# Editing a minibinder against a GerMN domain-containing protein

The starting design is an 87-residue minibinder, modelled with its first helix and first strand lying against a GerMN domain-containing protein from Actinomycetes. All structures and binding outcomes here are computed predictions, and none comes from an experiment.

Target sequence: MAATAALAGCGISDAGPRNAGAPAVGGLNREGSELVRVYFLTPDGPWPATRPAPPGAGPQQALDALLGGPTAQERARGLDTALPAGSRVGVQTSAGTVDLRLPWTVAELAGAAVSQLVCTAAAAPGIPGGKPPVDVVVRVHEAGFEGSPWEVGCDETGTVVPRGHAPSG

Starting binder sequence: MMEKLAELHNDLMAFIREHGLTNASVIFEPIDSGHARMTLAGDSEYGYVEGSLDIDMKISEAEFERQADEFIAELERKVAALKAAAQ

Structure prediction before any mutation:
């Protein structure tokens, strides 16, 4: 179907990352959580794959989907992942904030893998506070490290950016 | 420290705008538990400019501000050198 609302995935993946830069879908699917965005990789950088999700799906489900990797259809369209297979990430939320508890240190990850984690977390449904993805703070807690987490966000281009202290409200 | 890193990121984005850099980016990379890297790259009117700052997260904020100021000053000198070479 050539309709502009055809977020079923077939036509959009052929258009490439340039069409995914705008948040036209409204990554804030708070009213039903029927869509989730999962950041995989193309040769041109991070690309959000859109998938249906059960009602009530939240950030843990989004990160689980990310770590499960691209589907066969997504891989056929050129999507890949830099994240290690067979791992789980712990996810907690608070207003405008997602805490990711990694089973790795960041030194064990390619920078692209960090982008996949941060941008998928920021775009996840069900984050309290109703903030757009670009305003979500992601706290990255490395395995075995007890110090302060990395406080980052994801900009409109899928680039990880540093953030200061998380807003209290 | 993360607040100061965000401030440097904004200053580097301003550098891109002030010098009209194209195909430009500022990349922030957590490297390990105590280190990060901030990289600017882009095309000026006079040629390609790039630079990186390696950041030790354990330094004082005053020391970070000094390193950040010097990093921006170095980028300014690179643009100036490219302009001089183009004349």
């Amino acid at each position: 179907m050539a309709a502009t609302a055809a977020l079923a995935g077939c036509g959009i993946s052929d258009a490439g990352p340039r069409n995914a830069g705008a948040p036209a879908v409204g990554g804030l699917n708070r009213e039903g959580s029927e869509l989730v965005r999962v950041y995989f990789l193309t040769p041109d950088g991070p690309w959000p794959a859109t998938r249906p999700a059960p009602p009530g799906a939240g950030p843990q489900q989004a990160l689980d989907a990310l770590l499960g990797g691209p589907t066969a259809q997504e891989r056929a369209r050129g999507l890949d992942t830099a994240l290690p297979a067979g791992s789980r990430v712990g996810v907690q939320t608070s207003a405008g904030t997602v805490d990711l508890r990694l089973p790795w240190t960041v030194a064990e990850l390619a920078g692209a893998a960090v982008s996949q984690l941060v941008c998928t977390a920021a775009a996840a449904p069900g984050i309290p506070g109703g903030k757009p993805p670009v305003d979500v703070v992601v706290r990255v807690h490395e395995a075995g490290f007890e110090g302060s987490p990395w406080e980052v966000g994801c900009d409109e281009t899928g680039t990880v950016v540093p953030r200061g202290h998380a807003p209290s409200g | 420290m993360m607040e100061k890193l965000a401030e440097l990121h904004n200053d580097l984005m301003a550098f891109i705008r002030e010098h009209g850099l194209t195909n430009a980016s500022v990349i922030f990379e957590p490297i390990d538990s105590g280190h990060a890297r901030m990289t600017l790259a882009g095309d000026s009117e006079y040629g390609y400019v790039e630079g990186s700052l390696d950041i030790d997260m354990k330094i004082s904020e005053a020391e970070f501000e000094r390193q950040a100021d010097e990093f921006i000053a170095e980028l300014e000198r690179k643009v100036a050198a490219l302009k001089a070479a183009a004349q």

The binder's first helix lays Met2, Leu5 and His9 against the target's Pro162, with Ala6 on neighbouring Arg163. Its first strand places Phe28 against the target's Trp150, Val152 and Pro162, and Pro30 against Val106 and Trp150. Binder Met2, Ala36 and Met57 also meet that tryptophan. Further along, binder Ile31 makes a backbone hydrogen bond to target Ala107, and binder Ser33 rests on target Phe145.

Every edit is to the binder, and each mutant is made from and compared with the parent, the best design so far.

## Methionine 2 to leucine and alanine 36 to leucine

The Leu2/Leu36 mutant's predicted affinity sinks far below the parent's. Met2, on the first helix, spans target Trp150, Glu151 and Pro162, while Ala36, on the second strand, meets Trp150. The mutant has no reliable placement. Leucine may crowd the tryptophan from either position, but the effects cannot be separated.

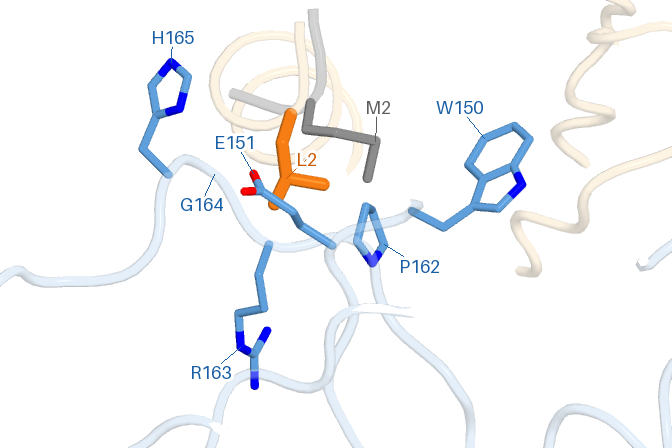
Methionine 2 to leucine, overlaid on the parent's pose near target Trp150, Glu151 and Pro162, with the old side chain gray, the new one orange and target residues blue. Only one of the repeated predictions is pictured each time, with dashes for its possible hydrogen bonds; only those that persist from model to model count as bonds in the text.

## Valine 26 to glutamate and serine 33 to histidine

If Glu26 and His33 are introduced, the binder is expected to bind much worse. Val26, on the first strand, only grazes target Thr159, and loop residue Ser33 rests on target Phe145. No dependable complex emerges. Losing a strand-friendly valine or enlarging the small loop residue could be responsible.

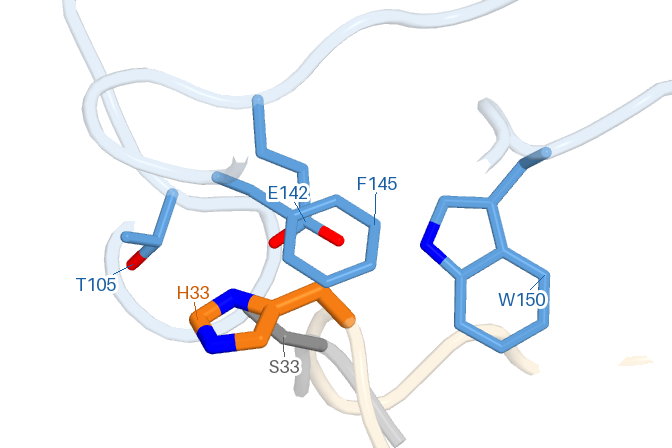
Serine 33 to histidine, near target Glu142 and Phe145.

## Alanine 6 to methionine and aspartate 32 to serine

For Met6 with Ser32, predicted binding is lower. Methionine lies against target Arg163 just as alanine does, and serine, like aspartate, only brushes target Val106, Ala107, Glu142 and Trp150. These unchanged contacts do not explain the decline.

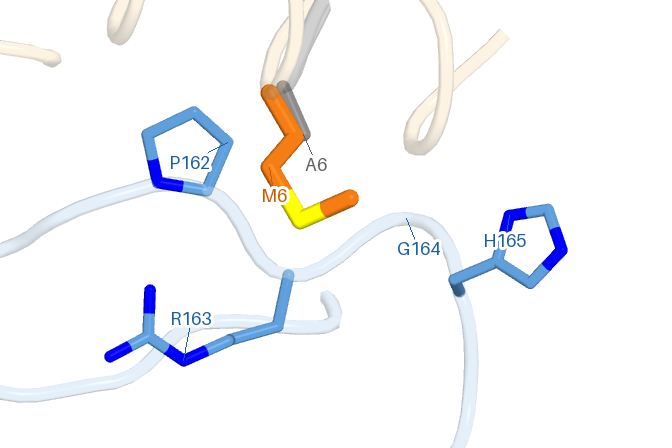
Alanine 6 to methionine, near target Pro162 and Arg163.

## Alanine 6 to glutamine and phenylalanine 28 to leucine

The Gln6/Leu28 mutant is modelled to engage the target far less strongly than the parent, and its position is uncertain. The parent's Ala6 meets target Arg163, while Phe28 bridges target Trp150, Val152 and Pro162. Leucine may be too small to cover that nonpolar patch, though glutamine could also contribute.

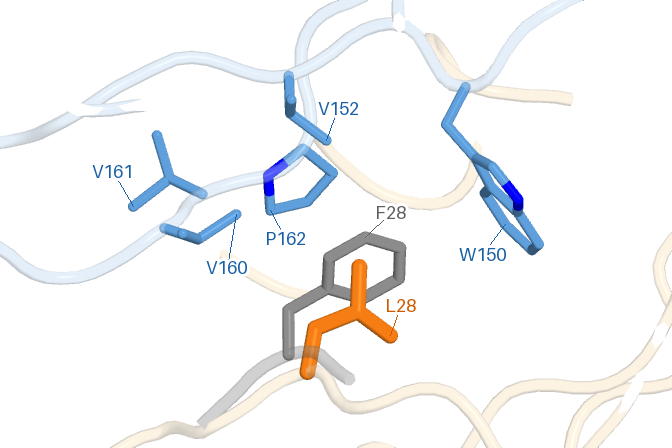
Phenylalanine 28 to leucine, overlaid on the parent's pose near target Trp150, Val152 and Pro162.

## Proline 30 to leucine and phenylalanine 64 to leucine

Leu30 and Leu64 bring a predicted gain in complex formation. Leu30 keeps proline's contacts with target Val106 and Trp150 and also reaches Val114. Position 64, on the second helix, has no lasting target contact in either form. Elsewhere, binder Phe28 loses its contact with target Trp150, and binder Ile31 its backbone hydrogen bond.

Leucine plausibly fills the hydrophobic surface better and suits a strand better than proline, but an indirect benefit from Leu64 remains possible. Both edits are carried forward into the new parent.

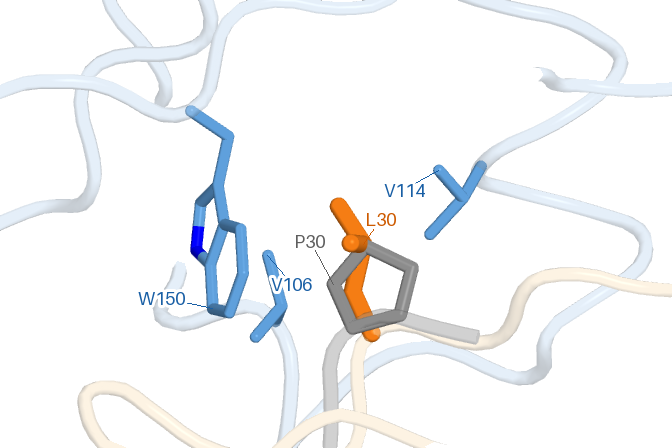
Proline 30 to leucine, near target Val106, Val114 and Trp150.

## Glutamate 3 to methionine and methionine 38 to glutamine

The Met3/Gln38 mutant's affinity probably falls well below the parent's, and no convincing complex forms. Glu3 lies against target Gly164, while Met38, on the second strand, just reaches target Pro162. These modest contacts explain little, although a polar residue at 38 might disturb the binder's own packing.

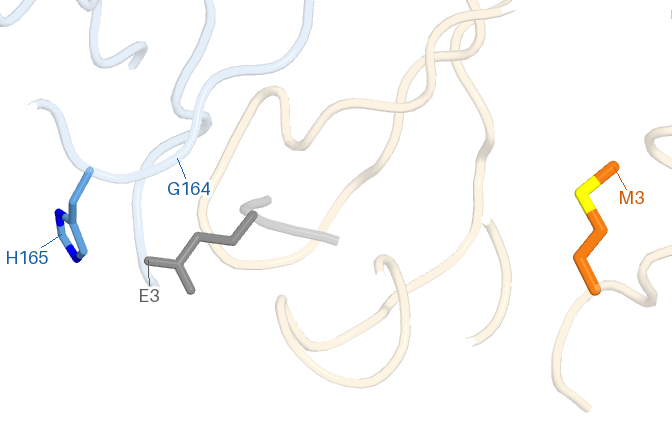
Glutamate 3 to methionine, overlaid on the parent's pose near target Gly164 and His165.

## Histidine 9 to arginine and phenylalanine 28 to leucine

With Arg9 and Leu28, the binder is predicted to bind much worse. The parent's His9 covers target Val161 and Pro162, and its Phe28 covers Val152 and Pro162. The mutant finds no settled position. Both edits take a flat ring off the same nonpolar patch, and arginine adds a charge, so either could be costly.

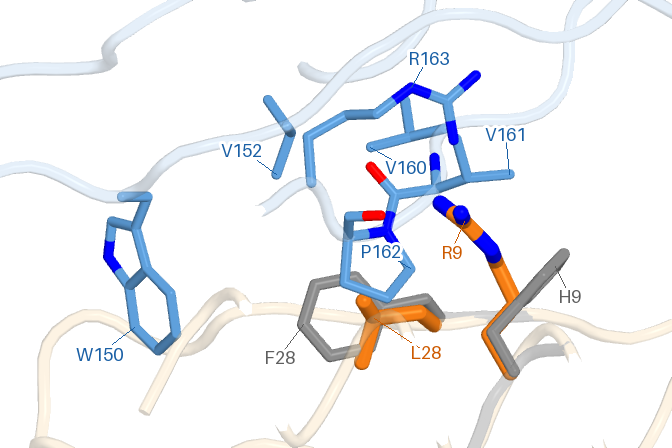
Histidine 9 to arginine and phenylalanine 28 to leucine, overlaid on the parent's pose near target Val152, Val161 and Pro162.

## Phenylalanine 28 to leucine and methionine 57 to tyrosine

For Leu28 with Tyr57, computed binding is much lower, again without a trustworthy placement. Phe28's ring is lost from target Val152 and Pro162, and a stiffer, bulkier tyrosine replaces the loop methionine against target Trp150. Leu28 recurring in weakened mutants makes it a suspect, without clearing Tyr57.

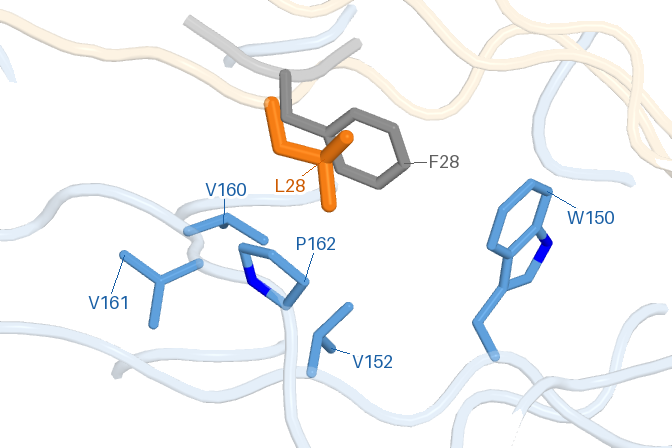
Phenylalanine 28 to leucine, near target Trp150, Val152 and Pro162.

## Valine 26 to histidine and serine 33 to isoleucine

The His26/Ile33 mutant is expected to hold the target far less strongly than the parent. His26 skims target Thr159 as valine does. In this parent, Ser33 hydrogen-bonds to target Glu142 besides resting on Phe145. Isoleucine meets both and adds Thr105, but cannot form that bond.

Binder Phe28 regains target Trp150, so extra packing is evidently not enough. Placing a hydrocarbon against the glutamate may be costly, as may changing the strand at 26.

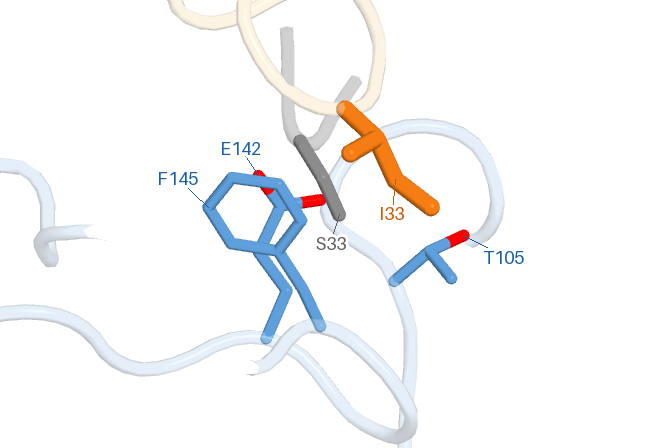
Serine 33 to isoleucine near target Thr105, Glu142 and Phe145, with the parent overlaid on the mutant's pose.

## Phenylalanine 28 to glycine and leucine 30 to phenylalanine

Gly28 and Phe30 bring a large predicted loss in complex formation, with no credible binding position. Glycine leaves no side chain to cover target Val152 and Pro162, and may loosen the strand. A ring at 30, where leucine meets target Val106, Val114 and Trp150, apparently cannot compensate and might itself fit badly.

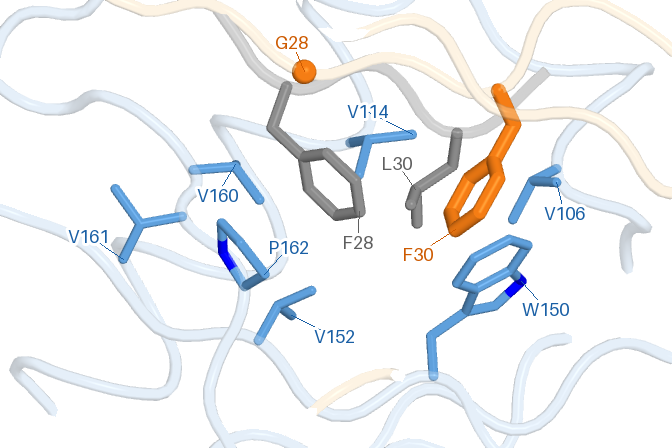
Phenylalanine 28 to glycine and leucine 30 to phenylalanine, overlaid on the parent's pose near target Val106, Trp150, Val152 and Pro162.

## Isoleucine 31 to lysine and serine 33 to proline

The Lys31/Pro33 mutant's predicted affinity drops far below the parent's. Ile31 grazes target Val106 and Ala107, and lysine extends only as lightly to Glu142 and Trp150. Pro33 stays on target Phe145 but gives up the hydrogen bond to Glu142. That loss, or a stiffened loop, may account for part of the drop.

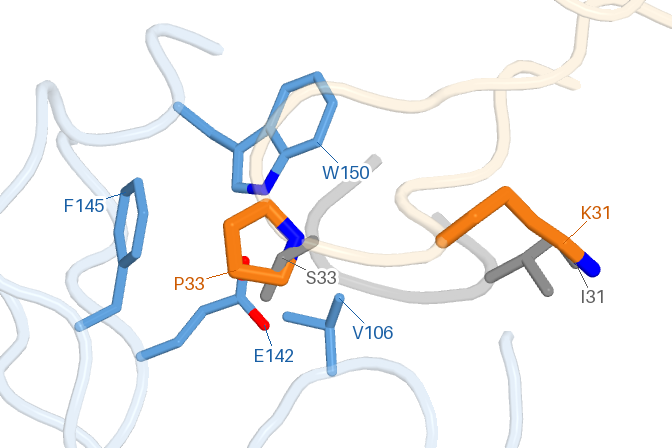
Isoleucine 31 to lysine and serine 33 to proline, near target Val106, Glu142, Phe145 and Trp150.

## Isoleucine 31 to tryptophan and aspartate 32 to tryptophan

If both tryptophans are introduced, the binder is expected to bind much worse. Like the residues they replace, they make only glancing contacts, Trp31 with target Val106 and Trp32 with target Val106, Ala107 and Glu142. Meanwhile binder Met2 leaves target Trp150, and binder Ala6 leaves target Arg163. Bulk at this edge seems to unsettle the helix without adding useful packing.

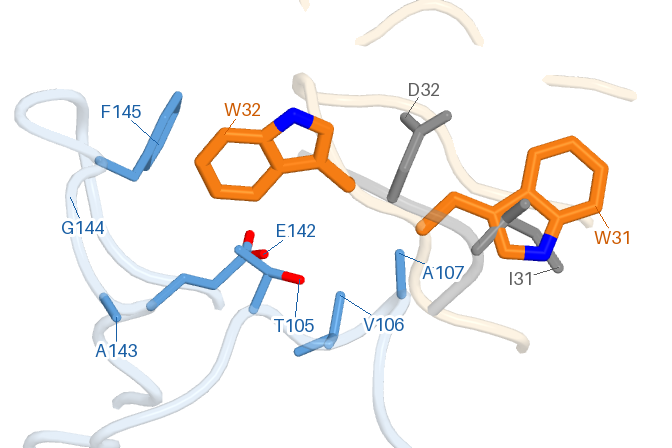
Isoleucine 31 and aspartate 32 to tryptophan, near target Val106, Ala107 and Glu142.

## Serine 25 to glutamine and glycine 34 to histidine

For Gln25 with His34, predicted binding is higher. Position 25, on the first strand, stays clear of the target. Gly34 also has no lasting contact, but histidine there reaches target Phe145, and binder Glu3 gains contact with target His165.

A ring beside the phenylalanine plausibly extends the interface while leaving Ser33 in place, although neither edit is tested alone. Both are carried forward into the new parent.

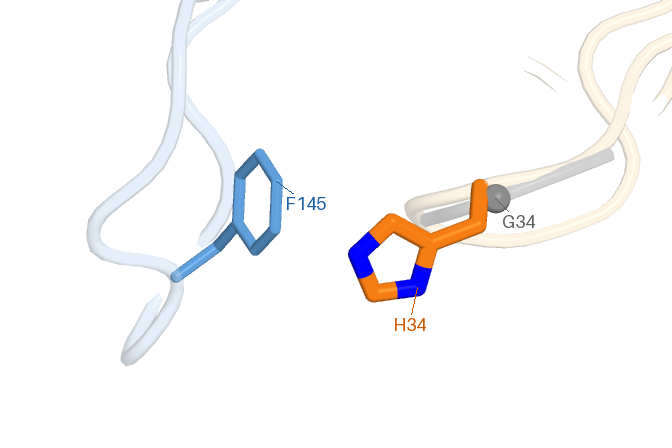
Glycine 34 to histidine, beside target Phe145.

## Methionine 2 to valine and glutamate 3 to aspartate

The Val2/Asp3 mutant is modelled to engage the target about as strongly as the parent. Val2 gives up target Trp150, keeps Glu151 and Pro162, and adds Arg163 and Gly164. The shorter Asp3 loses glutamate's contacts with target Gly164 and His165, including a hydrogen bond to the histidine. Binder Ala6 also leaves target Arg163.

Valine's new contacts may offset the losses, or these helix contacts may matter little. The parent is retained.

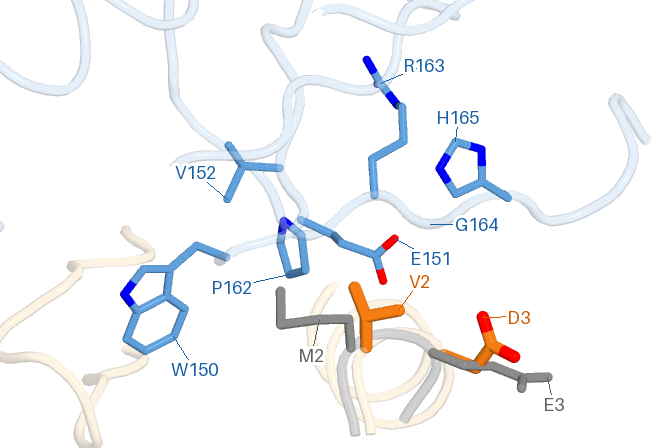
Methionine 2 to valine and glutamate 3 to aspartate, near target Trp150, Pro162 and His165.

## Leucine 30 to lysine and alanine 36 to glutamine

Lys30 and Gln36 bring a large predicted loss in complex formation. Lysine keeps leucine's contacts with target Val106 and Trp150 and forms a salt bridge with Glu142. Gln36 adds a hydrogen bond to target Trp150, which alanine simply rests against.

However, the binder shifts. Its Phe28 gains target Trp150, but its Met2 loses that residue, Ala6 loses target Arg163, and Ser33 loses its bond to target Glu142. The new polar bonds probably fail to repay the cost of putting longer, polar side chains on a hydrophobic surface.

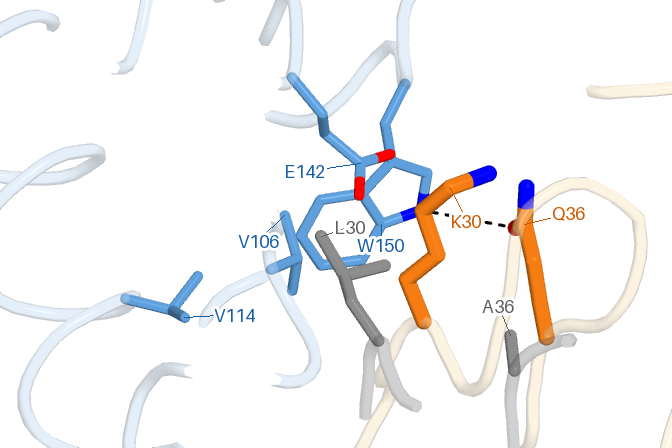
Leucine 30 to lysine and alanine 36 to glutamine, near target Val106, Glu142 and Trp150.

## Phenylalanine 28 to arginine and alanine 36 to glycine

The Arg28/Gly36 mutant's affinity probably ends up far below the parent's. The binder docks differently: whereas Phe28 covers target Val152, Val161 and Pro162, arginine lands on target Leu35, near the like charge of target Arg37. Gly36 loses alanine's contact with target Trp150. Removing both nonpolar contacts seems to leave too little to hold the original site.

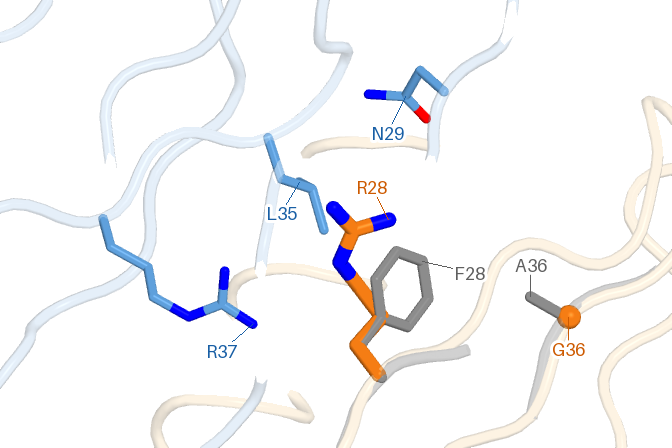
Phenylalanine 28 to arginine and alanine 36 to glycine, with target Asn29, Leu35 and Arg37 and the parent overlaid on the mutant's pose.

## Glutamate 3 to leucine and phenylalanine 28 to leucine

With Leu3 and Leu28, the binder is predicted to bind worse. Leu3 still meets target Gly164 and His165 but cannot hydrogen-bond to the histidine. Leu28 keeps only target Pro162, losing Val152 and Val161. Since the Val2/Asp3 mutant holds level without that bond, the reduced coverage at 28 is the likelier cause.

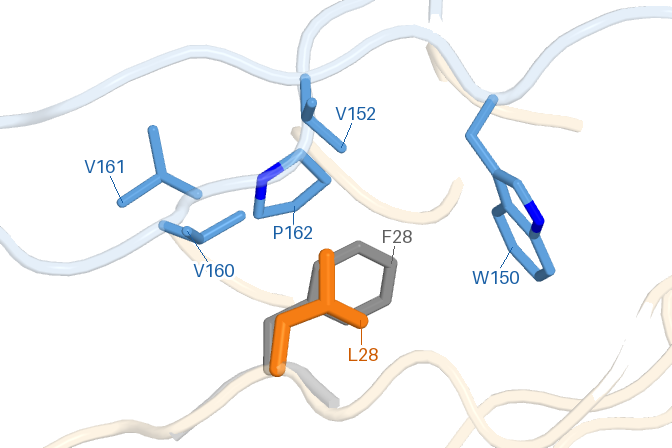
Phenylalanine 28 to leucine, near target Val152, Val161 and Pro162.

## Phenylalanine 28 to tyrosine and leucine 30 to glutamate

For Tyr28 with Glu30, computed binding is much lower, and the binder sits differently. Position 28 leaves target Val152, Val161 and Pro162 for Leu35. Position 30 leaves target Val106 and Trp150 and only brushes Asn29 and Gly32. A hydroxyl and a carboxylate probably suit the original nonpolar surface poorly, though their shares are unknown.

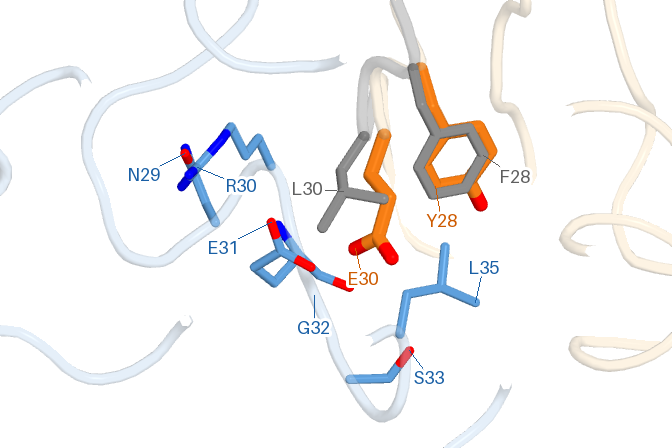
Phenylalanine 28 to tyrosine and leucine 30 to glutamate, with target Asn29, Gly32 and Leu35 and the parent overlaid on the mutant's pose.

## The final design

The best design carries serine 25 to glutamine, proline 30 to leucine, glycine 34 to histidine and phenylalanine 64 to leucine. It is predicted to bind far better than the starting design, with a confidently modelled interface.

Final binder sequence: MMEKLAELHNDLMAFIREHGLTNAQVIFELIDSHHARMTLAGDSEYGYVEGSLDIDMKISEAELERQADEFIAELERKVAALKAAAQ

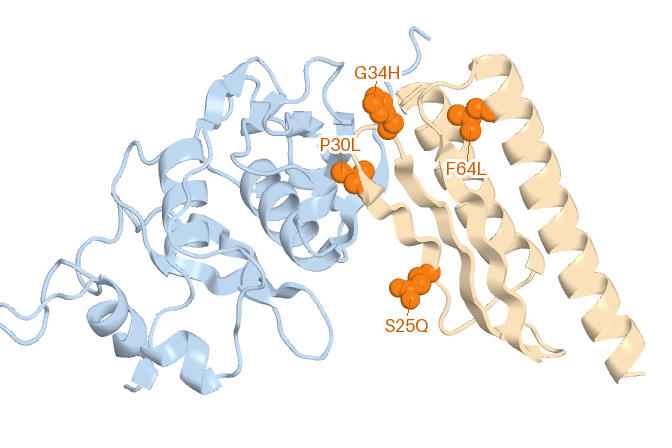
The whole final complex, with the target pale blue, the binder pale orange and side chains that differ from the start as orange spheres.

## What this target wants from a binder

The predictions favor nonpolar coverage of the target's Trp150, Val152, Val161 and Pro162, extending to Val106. Binder Phe28 appears central: every mutant replacing it has weaker predicted binding, although each also carries another edit. Leucine suits position 30, and small Ala36 and flexible Met57 complete the packing around target Trp150. On the binder's helix, Met2, Leu5 and His9 gather around target Pro162, with Ala6 on Arg163. Positions 2 and 3 tolerate valine and aspartate together.

At the binder's loop, the predictions favor Ser33 hydrogen-bonding to target Glu142 and His34 against target Phe145. They disfavor charged or polar replacements at 28 and 30, larger side chains at 33 and 36, and paired tryptophans at 31 and 32. An added salt bridge or hydrogen bond is not expected to help if it displaces the surrounding packing.